# Reading a nanobody interface on a cupin domain

## How the starting design sits

The target is the C-terminal cupin domain of a quercetin 2,3-dioxygenase-like protein from Flavobacteriia. The binder is a nanobody, numbered here straight along its chain. Structures and outcomes alike are computed, not measured: a model builds each interface, and the predicted binding is judged from that.

Target sequence: MHNDLALDVITFKVANSYKTNYETKENDSNKLIHRAYFKSNVLIVSDAISKDYSQIDTFVIYICTEVFVKVLLENKEYELAMGETILIPASIKKLELVPEKKSKLLEVYL

Starting nanobody sequence: EVQLQASGGGFVQPGGSLRLSCAASGATSNVLVMGWFRQAPGKEREFVSAILVGRIDIHYYADSVKGRFTISRDNSKNTVYLQMNSLRAEDTATYYCAWLIIDRDFNLYDYWGQGTQVTVSS

Folding the sequences together gives this model.
Amino acid sequence: MHNDLALDVITFKVANSYKTNYETKENDSNKLIHRAYFKSNVLIVSDAISKDYSQIDTFVIYICTEVFVKVLLENKEYELAMGETILIPASIKKLELVPEKKSKLLEVYL
Amino acid sequence: EVQLQASGGGFVQPGGSLRLSCAASGATSNVLVMGWFRQAPGKEREFVSAILVGRIDIHYYADSVKGRFTISRDNSKNTVYLQMNSLRAEDTATYYCAWLIIDRDFNLYDYWGQGTQVTVSS
């Protein structure tokens, strides 16, 4: 019998406010500049967003860069505040991102 | 600028062990991820293991290597290791280390080593 994978929140110290001026579509993943094997997107979260990572065989990292977002998965709720990072294990394929007000995340995966 | 050097590969029989090393030179502050990836001939590169760096490091493993591989780093935080035990033929690949660095403005930078060959055969 295997236990569920544990999710951990890691806090990064943030010194300054973050400003980006990309052409972005709200509540969708917006591609940043391409990097070799790490894929990164910016998400402007103004409404609840459902994510389905069934086509991704690795972990996903979220970094909250503005305000905060709740991450809902497997009937659990995690708060991700500005400057915080959460790793989503590869075994978790579906989740929801729920804002209280317009928030910003970086989404990083392989 | 970070430069990564992967080493420690070689030939080993099934059931054997190898320890890979990834040494970094240059500025290493603000590291988010230290990872190991592998690519077998004719296949896409796949994730093996990573350390998510923070107040407490989190160690993550692909399902195919859990319980057999252990990722670690030294006290200087400029060398990452992958201890590979109970090696199988399907572990044969070129192993690459990669670091993901994030700056104060949340810009992401990835750095990759040249790779080290691991061959498991009888």
């Amino acid at each position: 019998m295997h236990n569920d994978l544990a999710l951990d929140v890691i806090t990064f110290k943030v010194a300054n406010s973050y400003k980006t001026n990309y052409e972005t579509k709200e509540n969708d993943s917006n591609k940043l500049i391409h990097r070799a094997y790490f894929k990164s997107n910016v998400l402007i979260v103004s409404d609840a967003i459902s994510k389905d990572y069934s086509q991704i065989d690795t972990f996903v990292i979220y970094i909250c860069t503005e305000v905060f977002v709740k991450v809902l998965l497997e009937n659990k709720e995690y708060e991700l505040a500005m400057g915080e990072t959460i790793l989503i294990p590869a075994s978790i394929k579906k989740l929801e991102l729920v804002p209280e007000k317009k928030s910003k995340l970086l989404e990083v995966y392989l | 600028e970070v430069q990564l050097q992967a080493s420690g590969g070689g030939f080993v029989q099934p059931g054997g062990s190898l320890r890979l090393s990834c040494a970094a030179s240059g500025a290493t502050s603000n590291v988010l991820v230290m990872g190991w990836f592998r690519q077998a001939p004719g296949k896409e590169r796949e994730f093996v293991s990573a350390i998510l760096v923070g107040r407490i490091d989190i160690h993550y493993y692909a399902d195919s290597v859990k319980g057999r591989f252990t990722i670690s780093r030294d006290n200087s935080k400029n060398t990452v290791y992958l201890q590979m035990n109970s090696l199988r033929a399907e572990d044969t690949a070129t192993y690459y280390c990669a670091w993901l660095i994030i700056d104060r403005d949340f810009n992401l930078y990835d750095y990759w080593g040249q790779g080290t060959q691991v061959t498991v055969s009888s």

Where does the starting design touch the target? Much of its contact comes from the framework. Phe37 and Phe47 both reach the target's Leu110, with Phe37 also on the target's Phe38 and Phe47 on its Phe59. Arg45 and Trp112 lie against the target's Tyr37. Tyr60 covers the target's Phe59, Leu87 and Pro89, and hydrogen-bonds to the backbone of its Ala90. Among the loops, Leu52 in CDR2 meets the target's Leu87. In CDR3, Leu100 and Asp110 meet its Phe38, while Phe106 rests on its Thr65. This surface is largely nonpolar, with strands in the middle and loops at the edge.

## The far end of CDR3

What happens if three CDR3 residues change together, by Arg104Met, Phe106Ala and Leu108Glu? This variant is inferior by the score, so the starting design remains the current lead. Before the change, Phe106 rests on the target's Thr65, Leu108 grazes its Ser40, Leu106 and Val108, and Arg104 has no lasting contact. Afterwards the model offers no placement firm enough to read. One likely problem is the negative charge of Glu108 beside nonpolar target residues, though the trio is not separated.

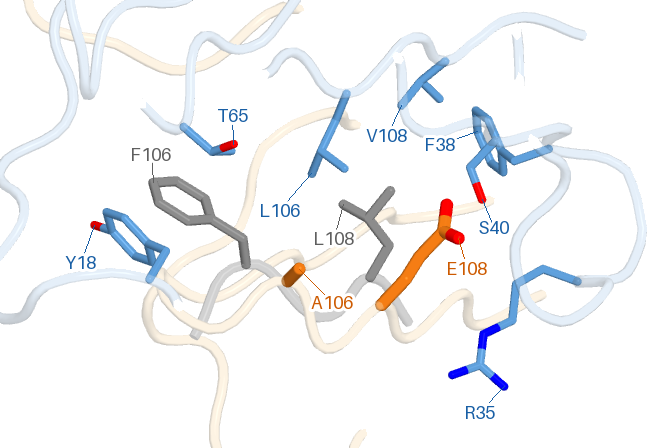
Leu108Glu and Phe106Ala laid onto the earlier design's pose, with old side chains gray, new ones orange and target residues blue, among them Thr65, Leu106 and Val108. The close-ups each come from a single predicted structure, whose polar contacts are dashed; the text counts only contacts that most of the models share.

## CDR1, CDR2 and CDR3 over the strands

Suppose CDR1 takes Leu32Phe and CDR2 takes Leu52Ile. Is the pair helpful? It is predicted to bind better, and both mutations are carried forward in a new current lead. Leu32 only grazes the target's Ile63 and Thr85, whereas Phe32 lies firmly on both and on Ile61. Residue 52 keeps the target's Leu87 and adds its Phe59 and Ile61. The pose also shifts, and the side chain of Arg45 now hydrogen-bonds to the backbone of the target's Ala36. Broader nonpolar contact probably helps, but the pair shares the credit.

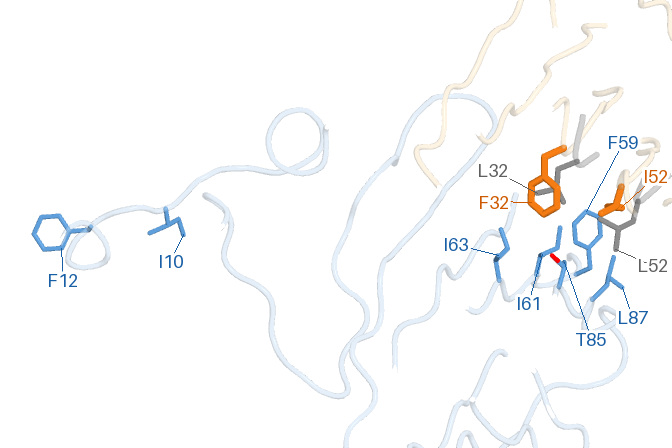
Leu52Ile and Leu32Phe beside the target's Phe59, Ile61, Ile63, Thr85 and Leu87.

What do Met34Ala in CDR1 and Arg104Glu and Phe106Trp in CDR3 do to that lead? Predicted affinity is higher, and all three mutations join the current lead. Residues 34 and 104 have no lasting target contact before or after. Trp106 keeps the neighbors Phe106 had, the target's Ile63, Thr65 and Gly83, while Phe47 and Ile52 each lose a contact elsewhere. The contact list therefore doesn't explain the gain. Tryptophan's larger aromatic surface may contribute, but nothing here isolates it.

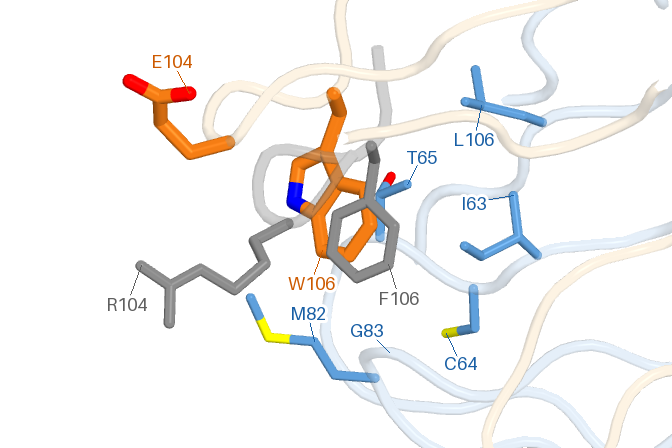
Phe106Trp and Arg104Glu near the target's Ile63, Thr65 and Gly83.

Can Phe32Leu, Ile52Leu and Leu108Val be made at once, the first two restoring starting residues? Predicted affinity is much lower, and the lead stands. Leu32 keeps only the target's Ile63, and Leu52 keeps Leu87 but not Ile61. In CDR3, residue 108 moves from the target's Leu106 to its Ile33. The pose shifts as well, and Ile58 and Tyr60 both come off the target's Leu87. Valine's shorter side chain may fill the space at 108 less well, but the three changes cannot be told apart.

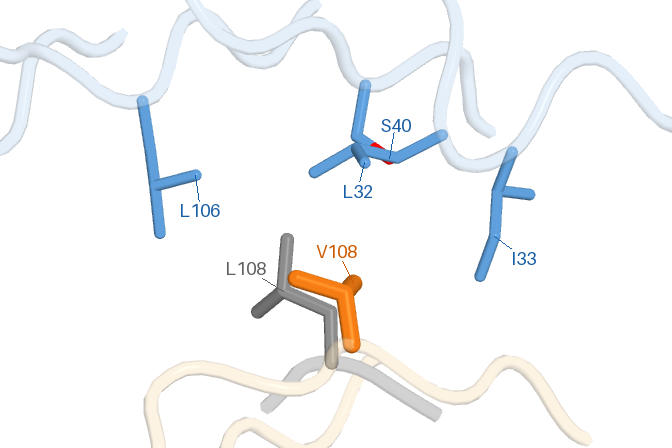
Leu108Val, with the old binder laid onto the new pose, near the target's Leu32, Ile33, Ser40 and Leu106.

How much do Ile56Gly in CDR2 and Asp105Gly in CDR3 matter? The pair is predicted to be harmless, with a result about level with the lead, which is kept. Neither residue has a lasting contact with the target before or after. Removing their side chains therefore probably costs the interface little.

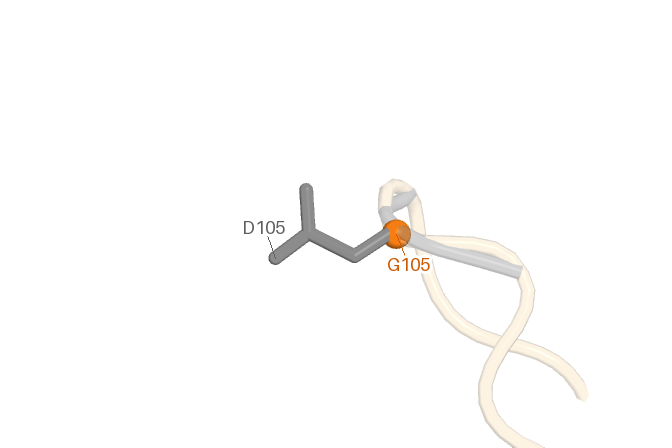
Asp105Gly, with no target residue close enough to be drawn.

## CDR1 and CDR3 around the target's Phe38

Would Trp99Lys and Leu100Tyr, neighbors in CDR3, suit this region? They are predicted to impair binding severely, and neither is kept. Trp99 only grazes the target's Phe38, and Lys99 has no lasting contact. Leu100 lies on the target's Phe38 and Val108. Tyr100 keeps Phe38, trades Val108 for Leu110, and gains a side-chain hydrogen bond to the backbone of the target's Tyr37. Yet the pose shifts: Phe32 leaves the target's Ile61 and Thr85, and Val33 leaves its Phe38. The larger tyrosine may not fit without disturbing its neighbors.

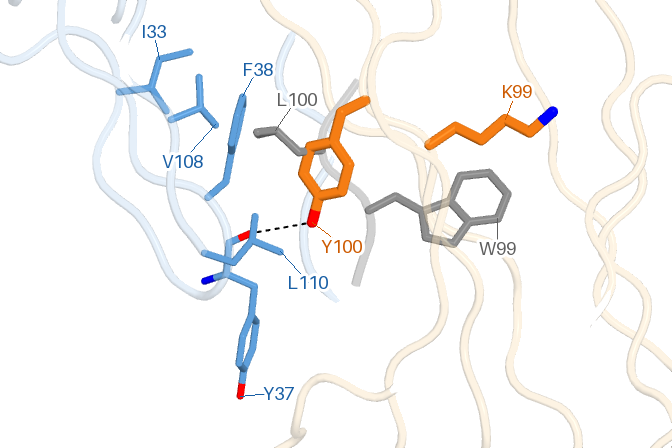
Leu100Tyr and Trp99Lys near the target's Tyr37, Phe38, Val108 and Leu110.

What if CDR1 takes Phe32Gly and Val33Ile while CDR3 takes Tyr109Ile? By the score this variant is far inferior, and the current lead is unchanged. In the lead, Phe32 covers the target's Ile61, Ile63 and Thr85, Val33 lies on its Phe38, and Tyr109 brushes its Ile33. No reliable new contacts can be read. Glycine has no side chain to cover the strands, which is a likely part of the loss, though the other two changes may add to it.

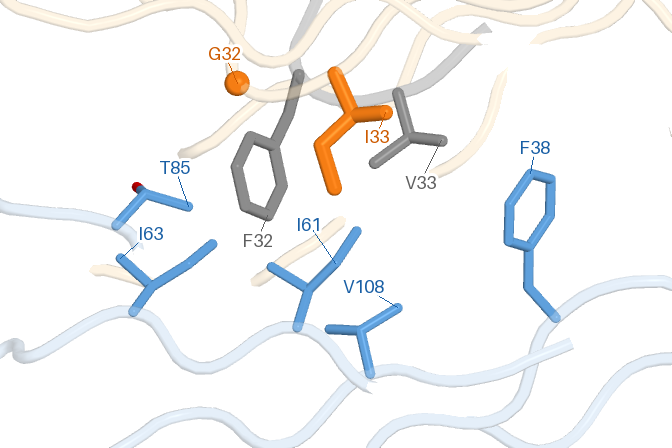
Phe32Gly and Val33Ile near the target's Phe38, Ile61, Ile63 and Thr85.

Is more aromatic bulk useful in CDR3 if Ile102Trp comes with Trp99Leu? The variant is predicted to bind far worse, and the lead stays. Leu99 still only skims the target's Phe38. Ile102 merely grazes the target's Ile63 and Leu106, while Trp102 settles firmly on both. However, the pose shifts and Trp106 loses the target's Gly83. Trp102 may be large enough to crowd its surroundings, so a stronger local contact need not mean a better interface.

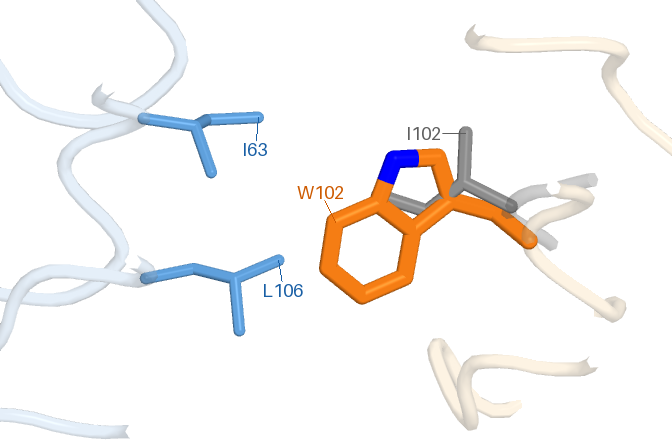
Ile102Trp, with the old binder laid onto the new pose, near the target's Ile63 and Leu106.

Now Asp103Trp and Asp110Tyr replace two acidic CDR3 residues. Does the interface tolerate them? Predicted affinity drops sharply, so both aspartates remain. Residue 103 has no lasting contact either way. Asp110 forms a salt bridge with the target's Arg35 and lies on its Ile33. Tyr110 touches more of the target, namely Ile33, Arg35, Tyr37 and Phe38, and hydrogen-bonds through its side chain to the backbone of Tyr37. But the salt bridge is gone, and Phe32 comes away from all three of its strand contacts. Losing the negative charge opposite Arg35 is a plausible cost.

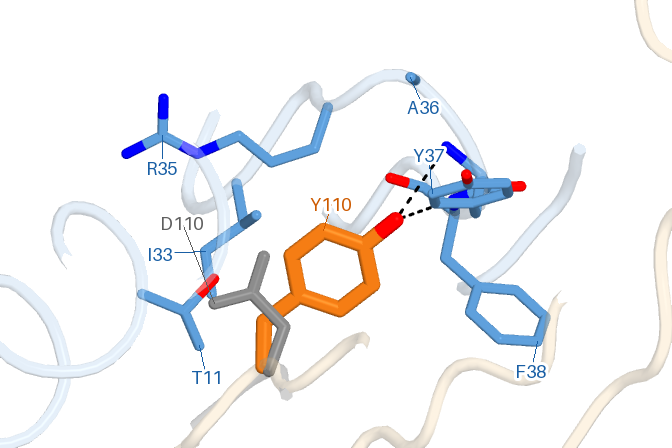
Asp110Tyr, with the old binder laid onto the new pose, near the target's Ile33, Arg35, Tyr37 and Phe38.

How does CDR3 respond to Leu100Phe, Ile102Leu and Asp110Phe together? Binding is predicted to be much worse, and the lead is retained. The original Leu100 rests on the target's Phe38 and Val108, Ile102 grazes its Ile63 and Leu106, and Asp110 pairs with its Arg35. The model cannot place the replacements dependably. Phenylalanine at 110 cannot form that salt bridge, which probably hurts, but the other two changes are not ruled out.

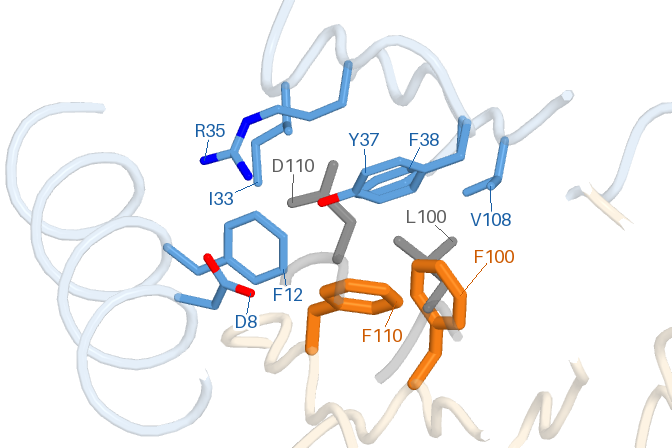
Asp110Phe and Leu100Phe near the target's Ile33, Arg35, Phe38 and Val108.

What follows from Ala98Leu, Ile102Gly and Asp103Gly, all in CDR3? They are predicted to be strongly harmful as a set, and none is adopted. Ala98 is small and lies on the target's Tyr37 and Phe38. Ile102 has only a light touch on the target's Ile63 and Leu106, and Asp103 has no lasting contact. The variant's own contacts are too uncertain to use. Leucine's extra bulk at 98 may be hard to accommodate, though this set cannot prove it.

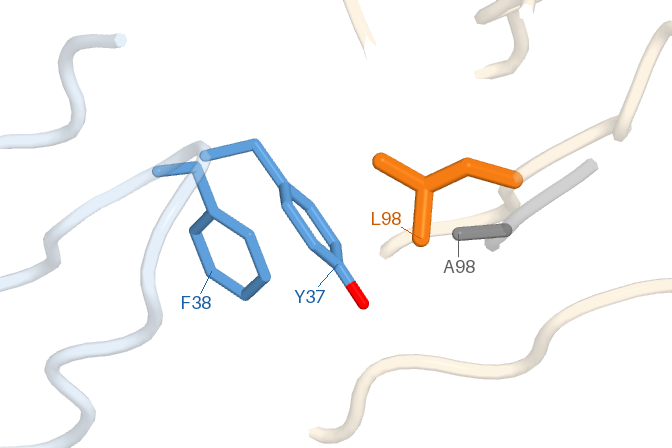
Ala98Leu beside the target's Tyr37 and Phe38.

## The three loops, from the strands to the Arg35 loop

Does Phe32Leu in CDR1 matter when its only partner is Ile56Gly in CDR2? The score is about the same, so the pair is predicted to be harmless and the lead is kept. Leu32 holds only the target's Ile63, losing Ile61 and Thr85, while residue 56 stays clear of the target. The pose shifts and Ile52 gains the target's Phe59. Leucine is smaller than phenylalanine but still nonpolar, which may be enough here. Phe32Leu is thus a less likely culprit in the earlier variant that carried it.

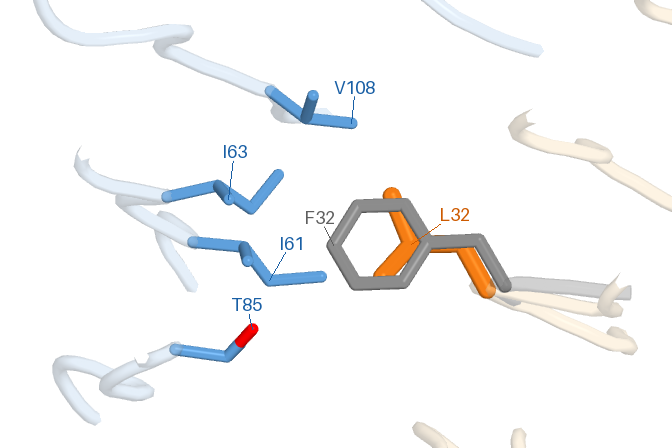
Phe32Leu near the target's Ile61, Ile63, Thr85 and Val108.

Could Ile58Val in CDR2 and Leu108Tyr in CDR3 improve the fit? They are predicted to impair binding by a large margin, and the lead remains. Val58 still lies on the target's Leu87. Tyr108 keeps the target's Leu106 and adds its Leu32 and Ile33, and Trp112 gains its Arg35 as the pose shifts. On paper the contacts grow, so they don't explain the result.

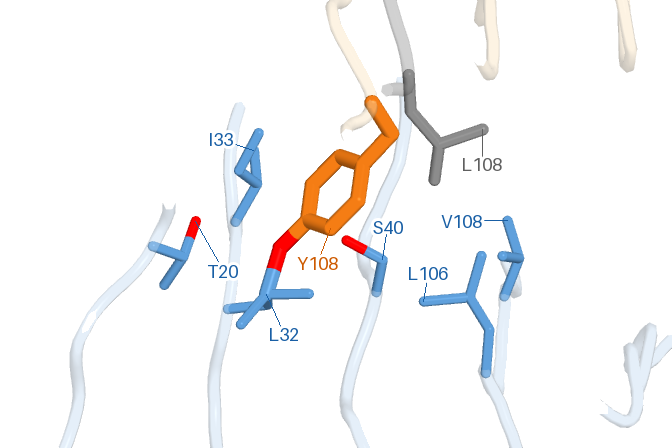
Leu108Tyr near the target's Leu32, Ile33 and Leu106.

Next, Phe32Leu in CDR1 is joined by Trp99Tyr and Tyr109Asn in CDR3. How does this trio fare? It is far inferior by the score and is set aside. Leu32 now only grazes the target's Ile61, Ile63 and Thr85, and residues 99 and 109 lose even their slight contacts. The pose shifts, costing Arg45 its contact and hydrogen bond with the target's Ala36, and Ala98 its contact with Tyr37. Since Phe32Leu is harmless beside Ile56Gly, suspicion falls on the two CDR3 changes, without choosing between them.

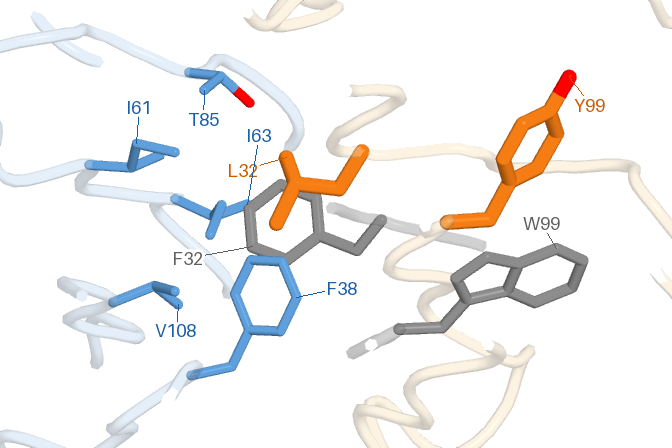
Phe32Leu and Trp99Tyr near the target's Phe38, Ile61, Ile63 and Thr85.

Is the negative charge at 110 enough if CDR3 carries Asp110Glu with Leu100Tyr and Tyr109Lys? Predicted affinity is far lower, and the lead's residues stay. Glu110 does keep the salt bridge with the target's Arg35 and adds a hydrogen bond to its Tyr18, but loses Ile33. Tyr100 drops the target's Val108, and Lys109 merely skims its Asn16. Phe32 and Arg45 also lose contacts as the pose shifts. Glutamate's longer side chain may upset the fit, but its companions may be to blame instead.

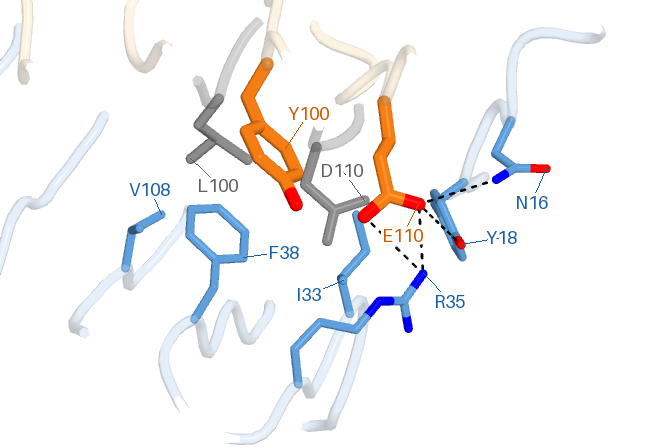
Asp110Glu and Leu100Tyr near the target's Asn16, Tyr18, Arg35 and Phe38.

Are Ile58Leu in CDR2 and Leu100Phe in CDR3 gentle swaps, since every residue involved is nonpolar? The variant is predicted to bind much worse, leaving the lead in place. Ile58 lies on the target's Leu87, and Leu100 on its Phe38 and Val108; the new pose is too unsure to compare. A larger ring at 100 may fit poorly, as tyrosine there also appears only in failing variants.

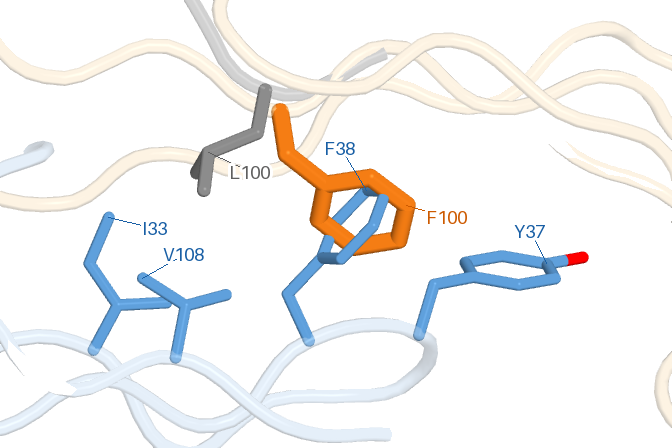
Leu100Phe laid onto the earlier design's pose, near the target's Tyr37, Phe38 and Val108.

Can the interface take larger side chains through Val33Phe in CDR1 and Ala50Met in CDR2? The pair is predicted to be very harmful and is not kept. Phe33 leaves the target's Phe38 for its Ile61. Met50 keeps the target's Phe59 and adds Ile61 and Leu87. Meanwhile the pose shifts, Phe37 loses the target's Tyr37, and Arg45 loses its hydrogen bond to the backbone of Ala36. The added bulk probably displaces neighbors that were already well placed.

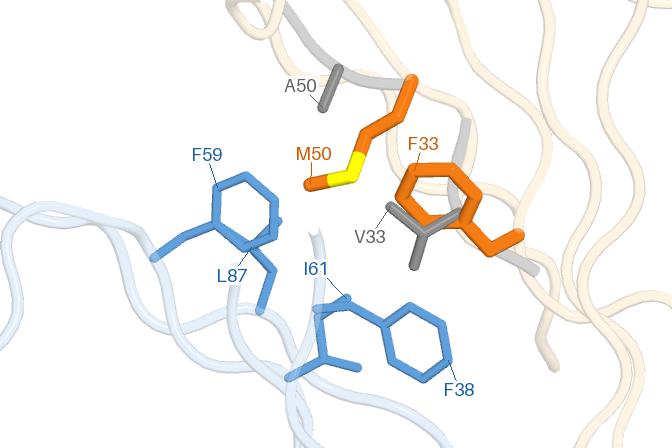
Ala50Met and Val33Phe near the target's Phe38, Phe59, Ile61 and Leu87.

Finally for this region, what do Val33Ala in CDR1 and Leu108Val and Asp110Tyr in CDR3 do? Together they lower predicted affinity greatly, so the lead is unchanged. In it, Val33 lies on the target's Phe38, Leu108 on its Leu106, and Asp110 pairs with its Arg35. No dependable contacts emerge for the new residues. Tyrosine's lack of negative charge at 110 is again a reasonable suspect, with two smaller side chains beside it.

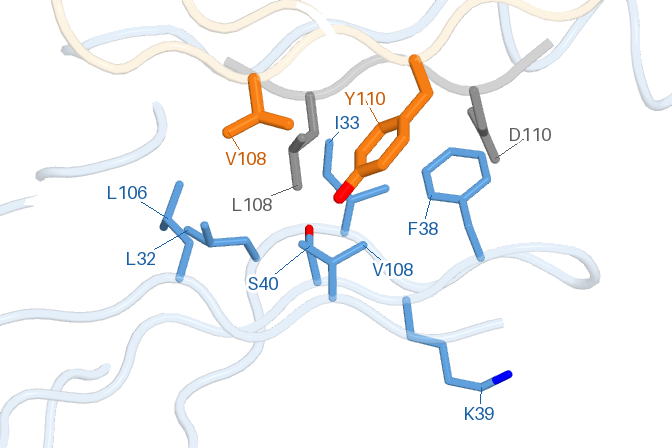
Asp110Tyr and Leu108Val near the target's Ile33, Phe38, Ser40 and Leu106.

## The assembled interface

Which design comes out best? It is the starting nanobody with Leu32Phe, Met34Ala, Leu52Ile, Arg104Glu and Phe106Trp. It is far superior to the start by the score, and its modelled interface carries moderate confidence.

Best nanobody sequence: EVQLQASGGGFVQPGGSLRLSCAASGATSNVFVAGWFRQAPGKEREFVSAIIVGRIDIHYYADSVKGRFTISRDNSKNTVYLQMNSLRAEDTATYYCAWLIIDEDWNLYDYWGQGTQVTVSS

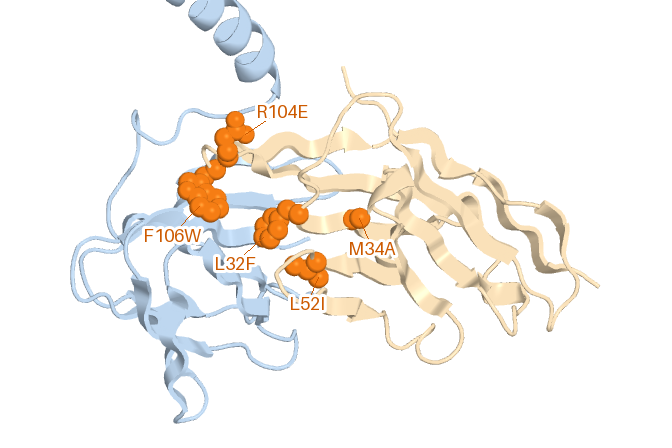
The whole final complex, with the target pale blue, the binder pale orange and the side chains that differ from the start shown as orange spheres.

## What this target wants from a binder

The predictions favor nonpolar side chains over the target's strands. Ile52 and Ile58 cover its Leu87, and Trp106 covers Ile63, Thr65 and Gly83. At 32, phenylalanine and leucine both seem workable, while glycine appears only in a failing trio. Around the target's Phe38, the favored residues are modest in size: Val33, Ala98 and Leu100. Every variant that changes one of them does far worse, though always with a companion mutation. Leu108, near the target's Leu106, has the same record with valine and tyrosine, and glutamate there belongs to a trio that is also worse.

At the edge, the predictions favor Asp110 opposite the target's Arg35. Tyrosine, phenylalanine and glutamate all appear in failing sets, so charge alone may not suffice. The framework residues Phe37, Arg45, Phe47 and Tyr60 are never mutated, but their contacts suggest they are worth keeping. Positions 56 and 105 look free to change.

What should be avoided is added bulk that shifts the pose. Several variants gain a contact or hydrogen bond locally and are still predicted to bind far worse, so the whole interface deserves a look before any single new contact is trusted.